Scientist: The target is the ESX-1 secretion-associated protein EspD from Actinomycetota, possibly just one domain of it: MSDLGQQVGDVSVPESTEEFYAREFTVFNPAGSVGVTCNGRGQISALMLEPEALTNDETLAEEIVAIAGLARAKQRMELRLFTLLSAEAQGRNPDPIDRFCRRTQKLPTPEEYQDMESAEFARRYPA

The binder is a nanobody, numbered sequentially along its chain, and it starts as: EVQLVESGGGVVQPGGSLRLSCVASRIDVSLYYIAWYRQTPGNQRDWLATIIPSGSTFYADSVKGRFTVSRDNAKNTVYLQMNSLRPEDTALYYCRDIEDNYWGQGTLVTVSS

How does it sit?

Colleague: Every structure and effect on binding here is computed, with no experiment behind it. The nanobody's framework residues Y37 and W47, along with T50 in CDR2, hydrogen-bond to the backbone of a target loop at P30 and A31. Binder Y33, I52 and F58 gather around F121 on a target helix, where Y33 also hydrogen-bonds to E117 and binder S54 to S118. In CDR3, R96 forms a salt bridge with target E50, while I98 and E99 rest against target F28.

Scientist: What happens with S54G in CDR2 and R96N in CDR3 together?

Colleague: The pair is predicted to be very damaging. Glycine lacks the hydroxyl that bonds to target S118, and neutral asparagine cannot form the salt bridge with E50. The variant has no reliable pose, and either substitution could be responsible.

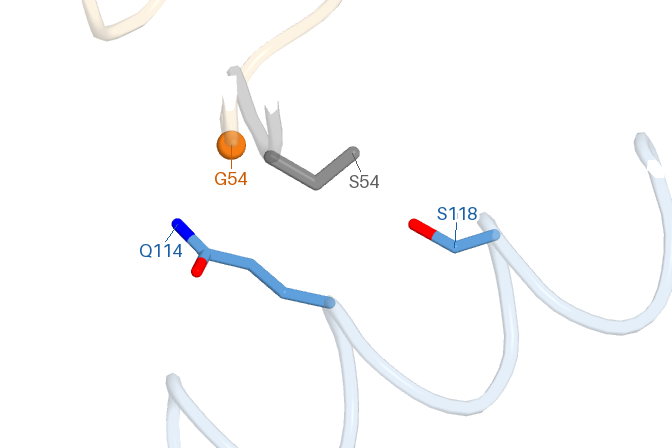
S54G laid onto the earlier design's pose near Q114 and S118, with the old side chain gray, the new one orange and target residues blue. These views use one predicted model apiece and draw its polar contacts as dashes; the text goes by what most predictions agree on, which may be fewer bonds.

Scientist: And F58V, in CDR2?

Colleague: Predicted affinity falls sharply. The phenylalanine lies against target P30, F121 and Y125, linking the loop to the helical side of the site. Valine is probably too small to span that surface, though its placement is too uncertain to tell.

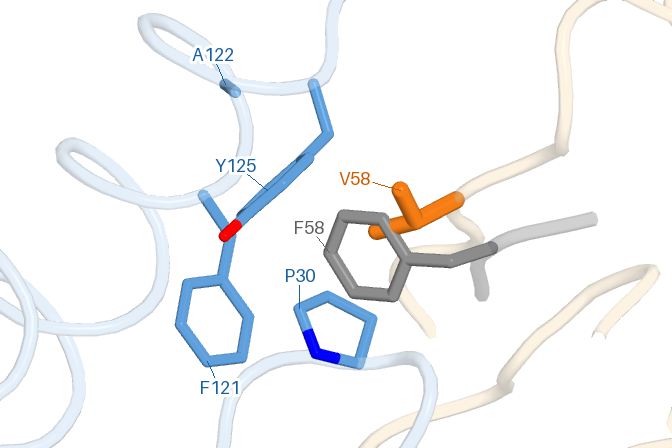
F58V with target P30, F121, A122 and Y125.

Scientist: What about isoleucine there, F58I?

Colleague: That is a predicted loss, though a less severe one. Isoleucine still reaches target P30, F121 and Y125, so the partners alone don't explain it. A flat aromatic face presumably fits those three rings better than a branched chain does.

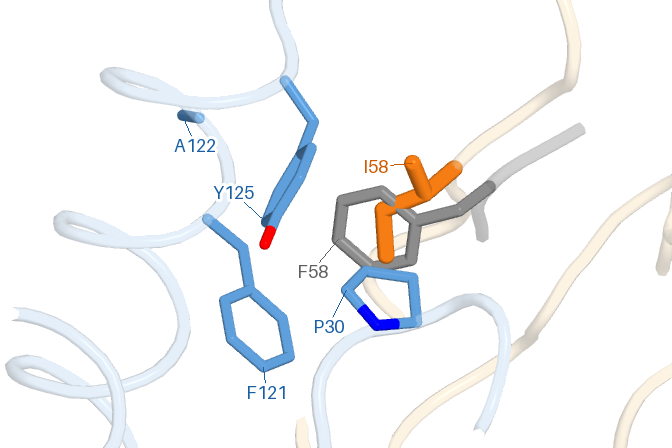
F58I beside target P30, F121, A122 and Y125.

Scientist: How does I52F, also in CDR2, fare?

Colleague: It is predicted to bind much more weakly. The isoleucine sits against target E117 and F121, and with phenylalanine no dependable arrangement emerges. The larger, rigid ring may not fit beside the helix.

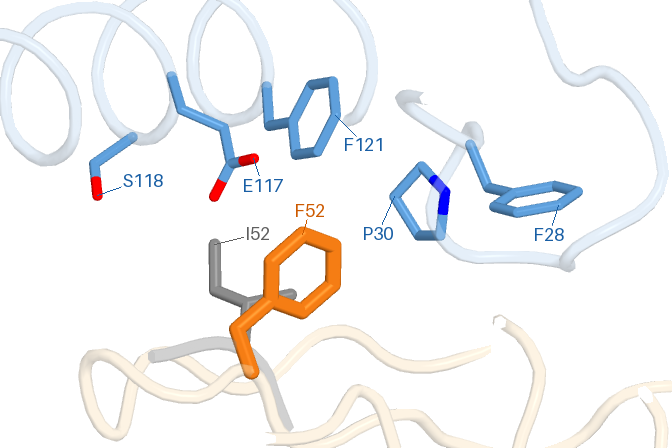
I52F with target F28, P30, E117, S118 and F121.

Scientist: What does Y33F do in CDR1?

Colleague: Computed binding goes down steeply. The tyrosine lies against target E117 and F121 and hydrogen-bonds to E117. The variant's contacts are uncertain, but only a hydroxyl is removed, which suggests that the glutamate needs a polar partner here.

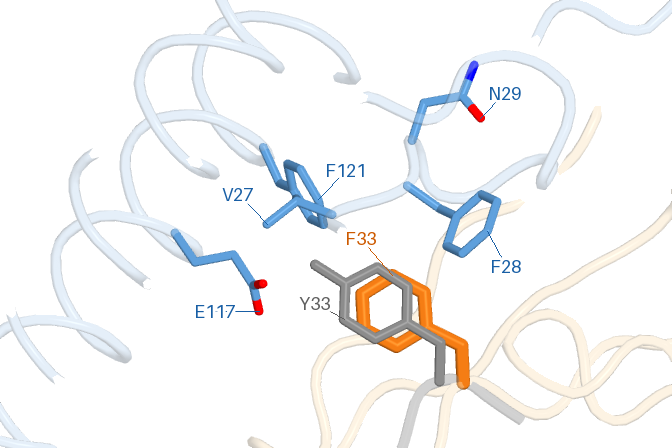
Y33F with target V27, F28, N29, E117 and F121.

Scientist: Take T50R with S56P, both in CDR2.

Colleague: They bring a large predicted loss. Binder T50 nestles against target P30 and bonds to its backbone, whereas S56 only grazes S118. Arginine might crowd the target loop, or proline might distort CDR2, but the variant gives no trustworthy pose and the two effects can't be separated.

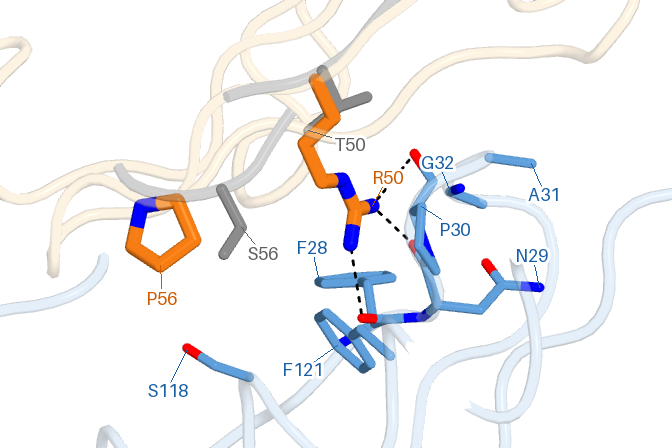
T50R and S56P with target F28 through G32, S118 and F121.

Scientist: What comes of Y33K together with I52G?

Colleague: Predicted affinity rises greatly, and this variant becomes the baseline. Lysine trades the tyrosine's hydrogen bond for a salt bridge with target E117 and still lies against F121, while G52 makes no lasting contact. Elsewhere, binder W47 picks up target Y125, and R96 adds a hydrogen bond to the backbone of G32. The bond from binder S54 to S118 goes, as does a salt bridge from binder E99 to target K74. The new charge pair is a plausible cause of the gain, but this variant alone can't divide the credit.

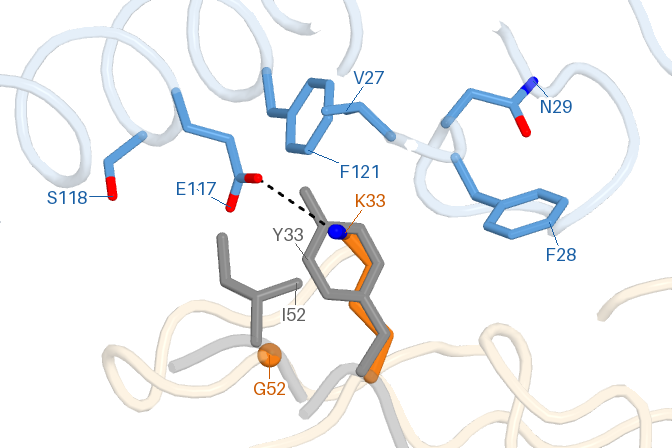
Y33K and I52G with target V27, F28, N29, E117, S118 and F121.

Scientist: On that baseline, what about R96Y in CDR3?

Colleague: It is predicted to be highly damaging. Arginine holds both target E50 and the backbone of G32, and tyrosine keeps no steady hold on the target. Binder K33 gains a hydrogen bond to the backbone of target F28, which apparently cannot make up for losing that charged anchor.

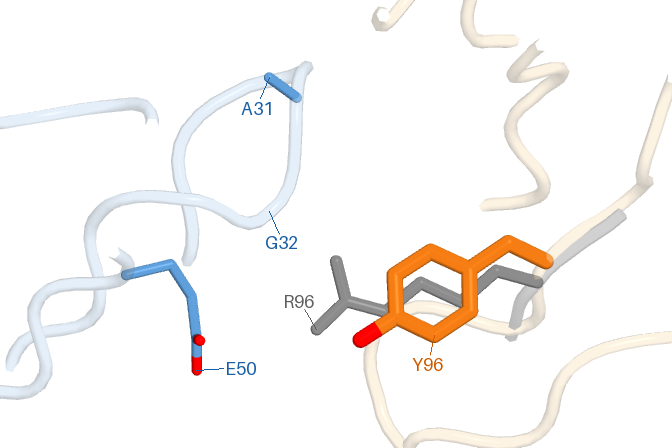
R96Y with target A31, G32 and E50.

Scientist: And S56R in CDR2 combined with E99L in CDR3?

Colleague: Computed binding drops a long way. In the baseline, binder S56 just brushes target S118 and E99 rests on F28. The substitutions add a bulky positive side chain and remove a negative one, but with no credible pose, the contacts offer no explanation.

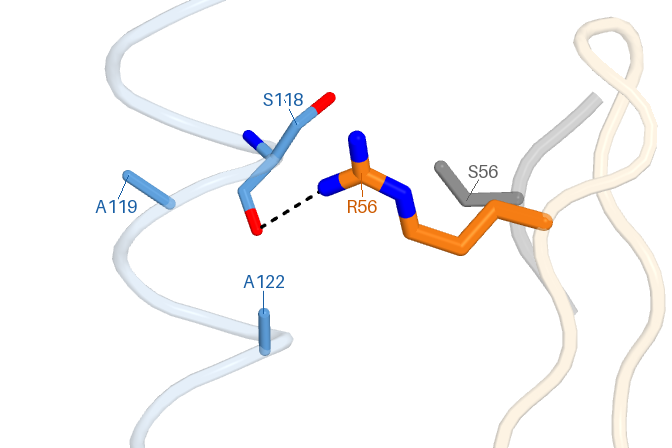
S56R with target S118, A119 and A122.

Scientist: How about F58L with I98P, again in CDR2 and CDR3?

Colleague: This variant is predicted to bind far more weakly, and its position on the target is unresolved. Leucine gives up the ring that covers target P30, F121 and Y125. Proline replaces the side chain lying on F28 and G32, and it could bend CDR3. The result fits a preference for phenylalanine at 58, though either substitution may be the cause.

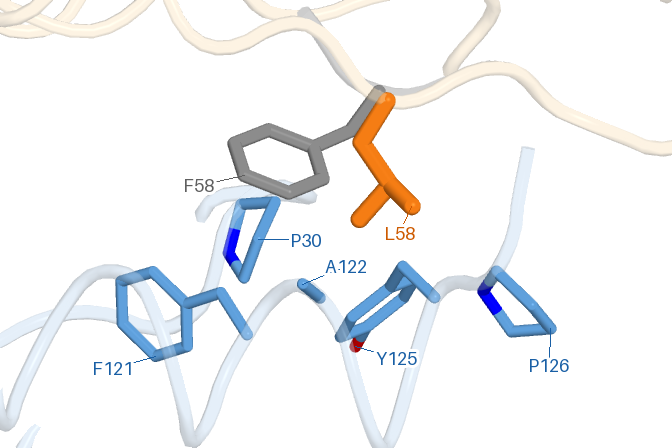
F58L laid onto the earlier design's pose, with target P30, F121, A122, Y125 and P126.

Scientist: What does R96F give?

Colleague: A large predicted loss. The links to target E50 and G32 disappear, and the ring only skims A31. As with tyrosine, binder K33 gains a bond to the F28 backbone. The two results suggest that bulk cannot replace arginine's charge and hydrogen-bond donors.

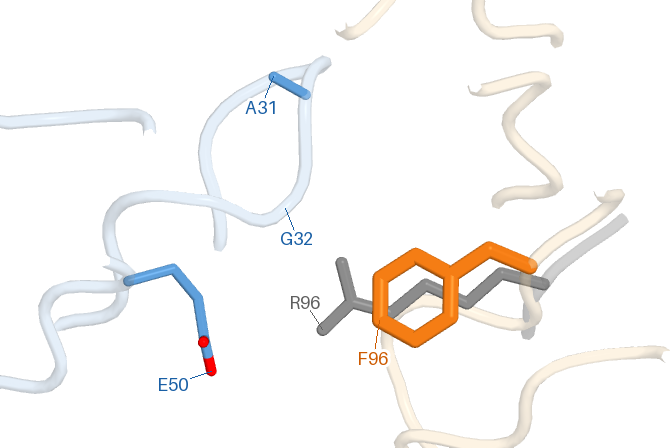
R96F beside target A31, G32 and E50.

Scientist: What about D100N, in CDR3?

Colleague: It is predicted to be advantageous and joins the baseline. Neither the aspartate nor the asparagine touches the target steadily, so contacts don't account for it. Shedding a negative charge might help near an acidic target, or it might settle CDR3, but both are guesses.

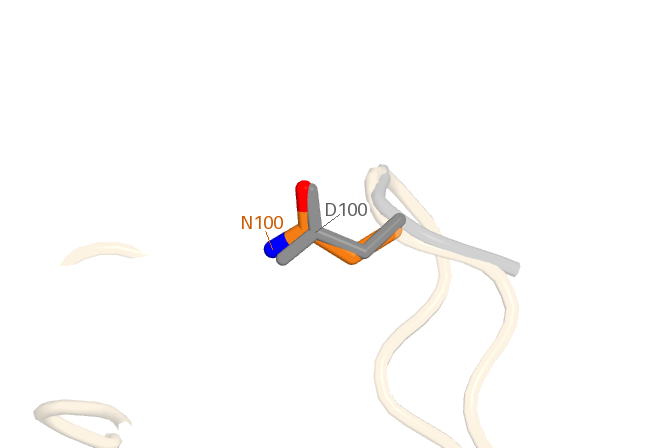
D100N, with no target residue close enough to be drawn.

Scientist: And G52I, which puts the starting residue back?

Colleague: Computed binding goes up, so the isoleucine is carried forward. Where glycine offers no steady contact, it lies against target S118 and F121, probably filling a gap along the helix. That also suggests the earlier gain from Y33K with I52G comes from the lysine.

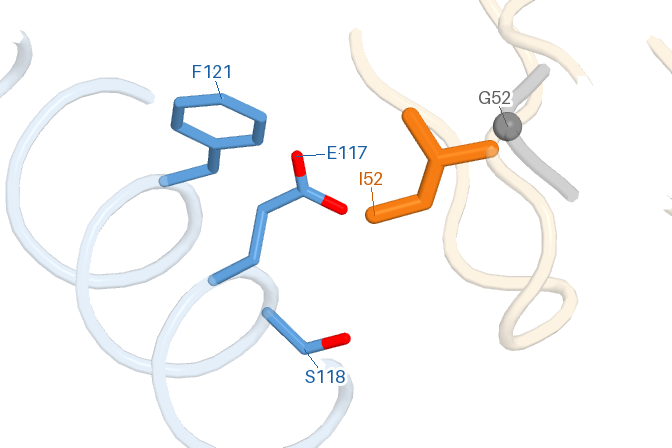
G52I with target E117, S118 and F121.

Scientist: What is the effect of T50I in CDR2?

Colleague: Predicted affinity falls. Isoleucine still touches target P30 but has no hydroxyl to bond to its backbone, and binder F58 loses its own contact with P30. The small polar threonine seems to hold the target loop while leaving room for its neighbor.

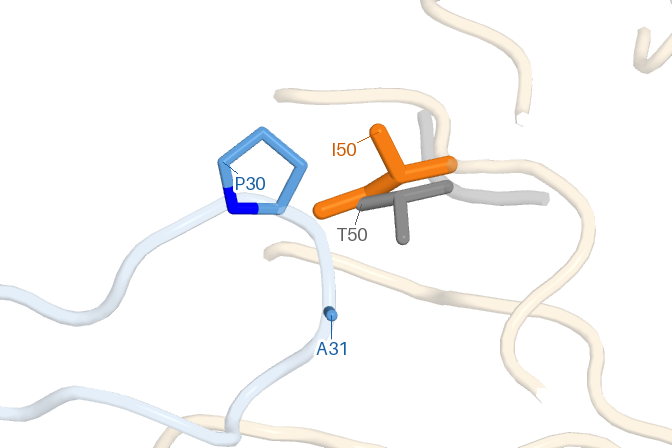
T50I with target P30 and A31.

Scientist: How does K33I fare in CDR1?

Colleague: It is predicted to bind much more weakly. Lysine both pairs with target E117 and lies along F121, whereas isoleucine could supply only nonpolar contact. No convincing pose results, and an unpartnered glutamate is a likely reason.

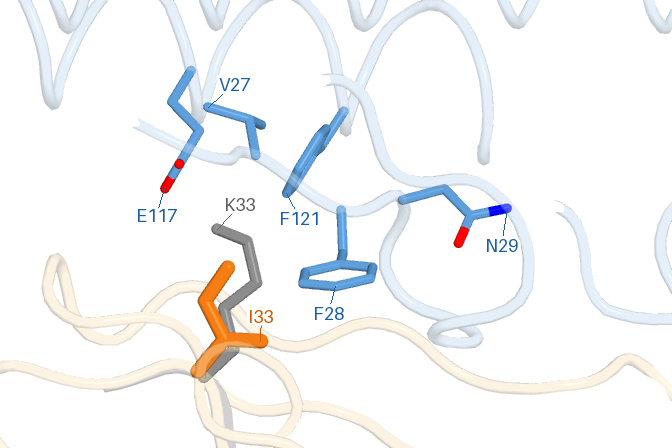
K33I with target V27, F28, N29, E117 and F121.

Scientist: And K33F together with P53T in CDR2?

Colleague: The predicted loss is large, and the pose is uncertain. Phenylalanine cannot keep the salt bridge to target E117, which fits the other nonpolar substitutions at 33. Binder P53 hardly reaches target Q114, but replacing it could loosen CDR2, so it may contribute too.

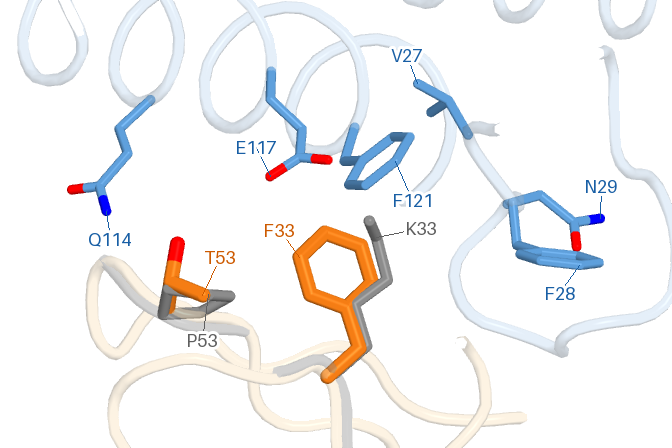
K33F and P53T laid onto the earlier design's pose, with target V27, F28, N29, Q114, E117 and F121.

Scientist: Which design comes out best overall?

Colleague: The one carrying Y33K and D100N, with isoleucine restored at 52. It is predicted to bind far more tightly than the starting design, with a confidently modelled interface. Its sequence is: EVQLVESGGGVVQPGGSLRLSCVASRIDVSLYKIAWYRQTPGNQRDWLATIIPSGSTFYADSVKGRFTVSRDNAKNTVYLQMNSLRPEDTALYYCRDIENNYWGQGTLVTVSS

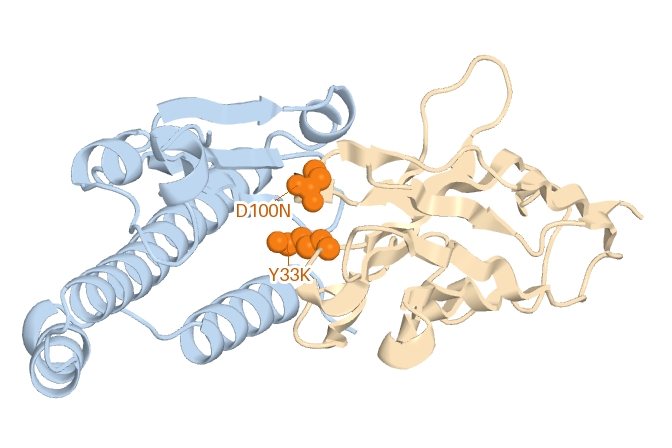
The whole final complex, with the target pale blue, the binder pale orange and the side chains that differ from the start as orange spheres.

Scientist: So what does this target want from a binder?

Colleague: The predictions favor two positive anchors, lysine at binder position 33 for target E117 and arginine at 96 for target E50. They favor phenylalanine at 58 across target P30, F121 and Y125, a medium-sized isoleucine at 52 against the helix, and threonine at 50 to bond with the P30 backbone. Asparagine is preferred to aspartate at 100, for unclear reasons.

Binder Y37 and W47 also hold the target loop, S54 bonds to S118, K64 bonds to the backbone of P126, and I98 covers F28 and G32, though no variant tests any of these alone. The predictions argue against nonpolar side chains at 33 or 50, aromatic rings at 52 or 96, and smaller aliphatic replacements for the ring at 58.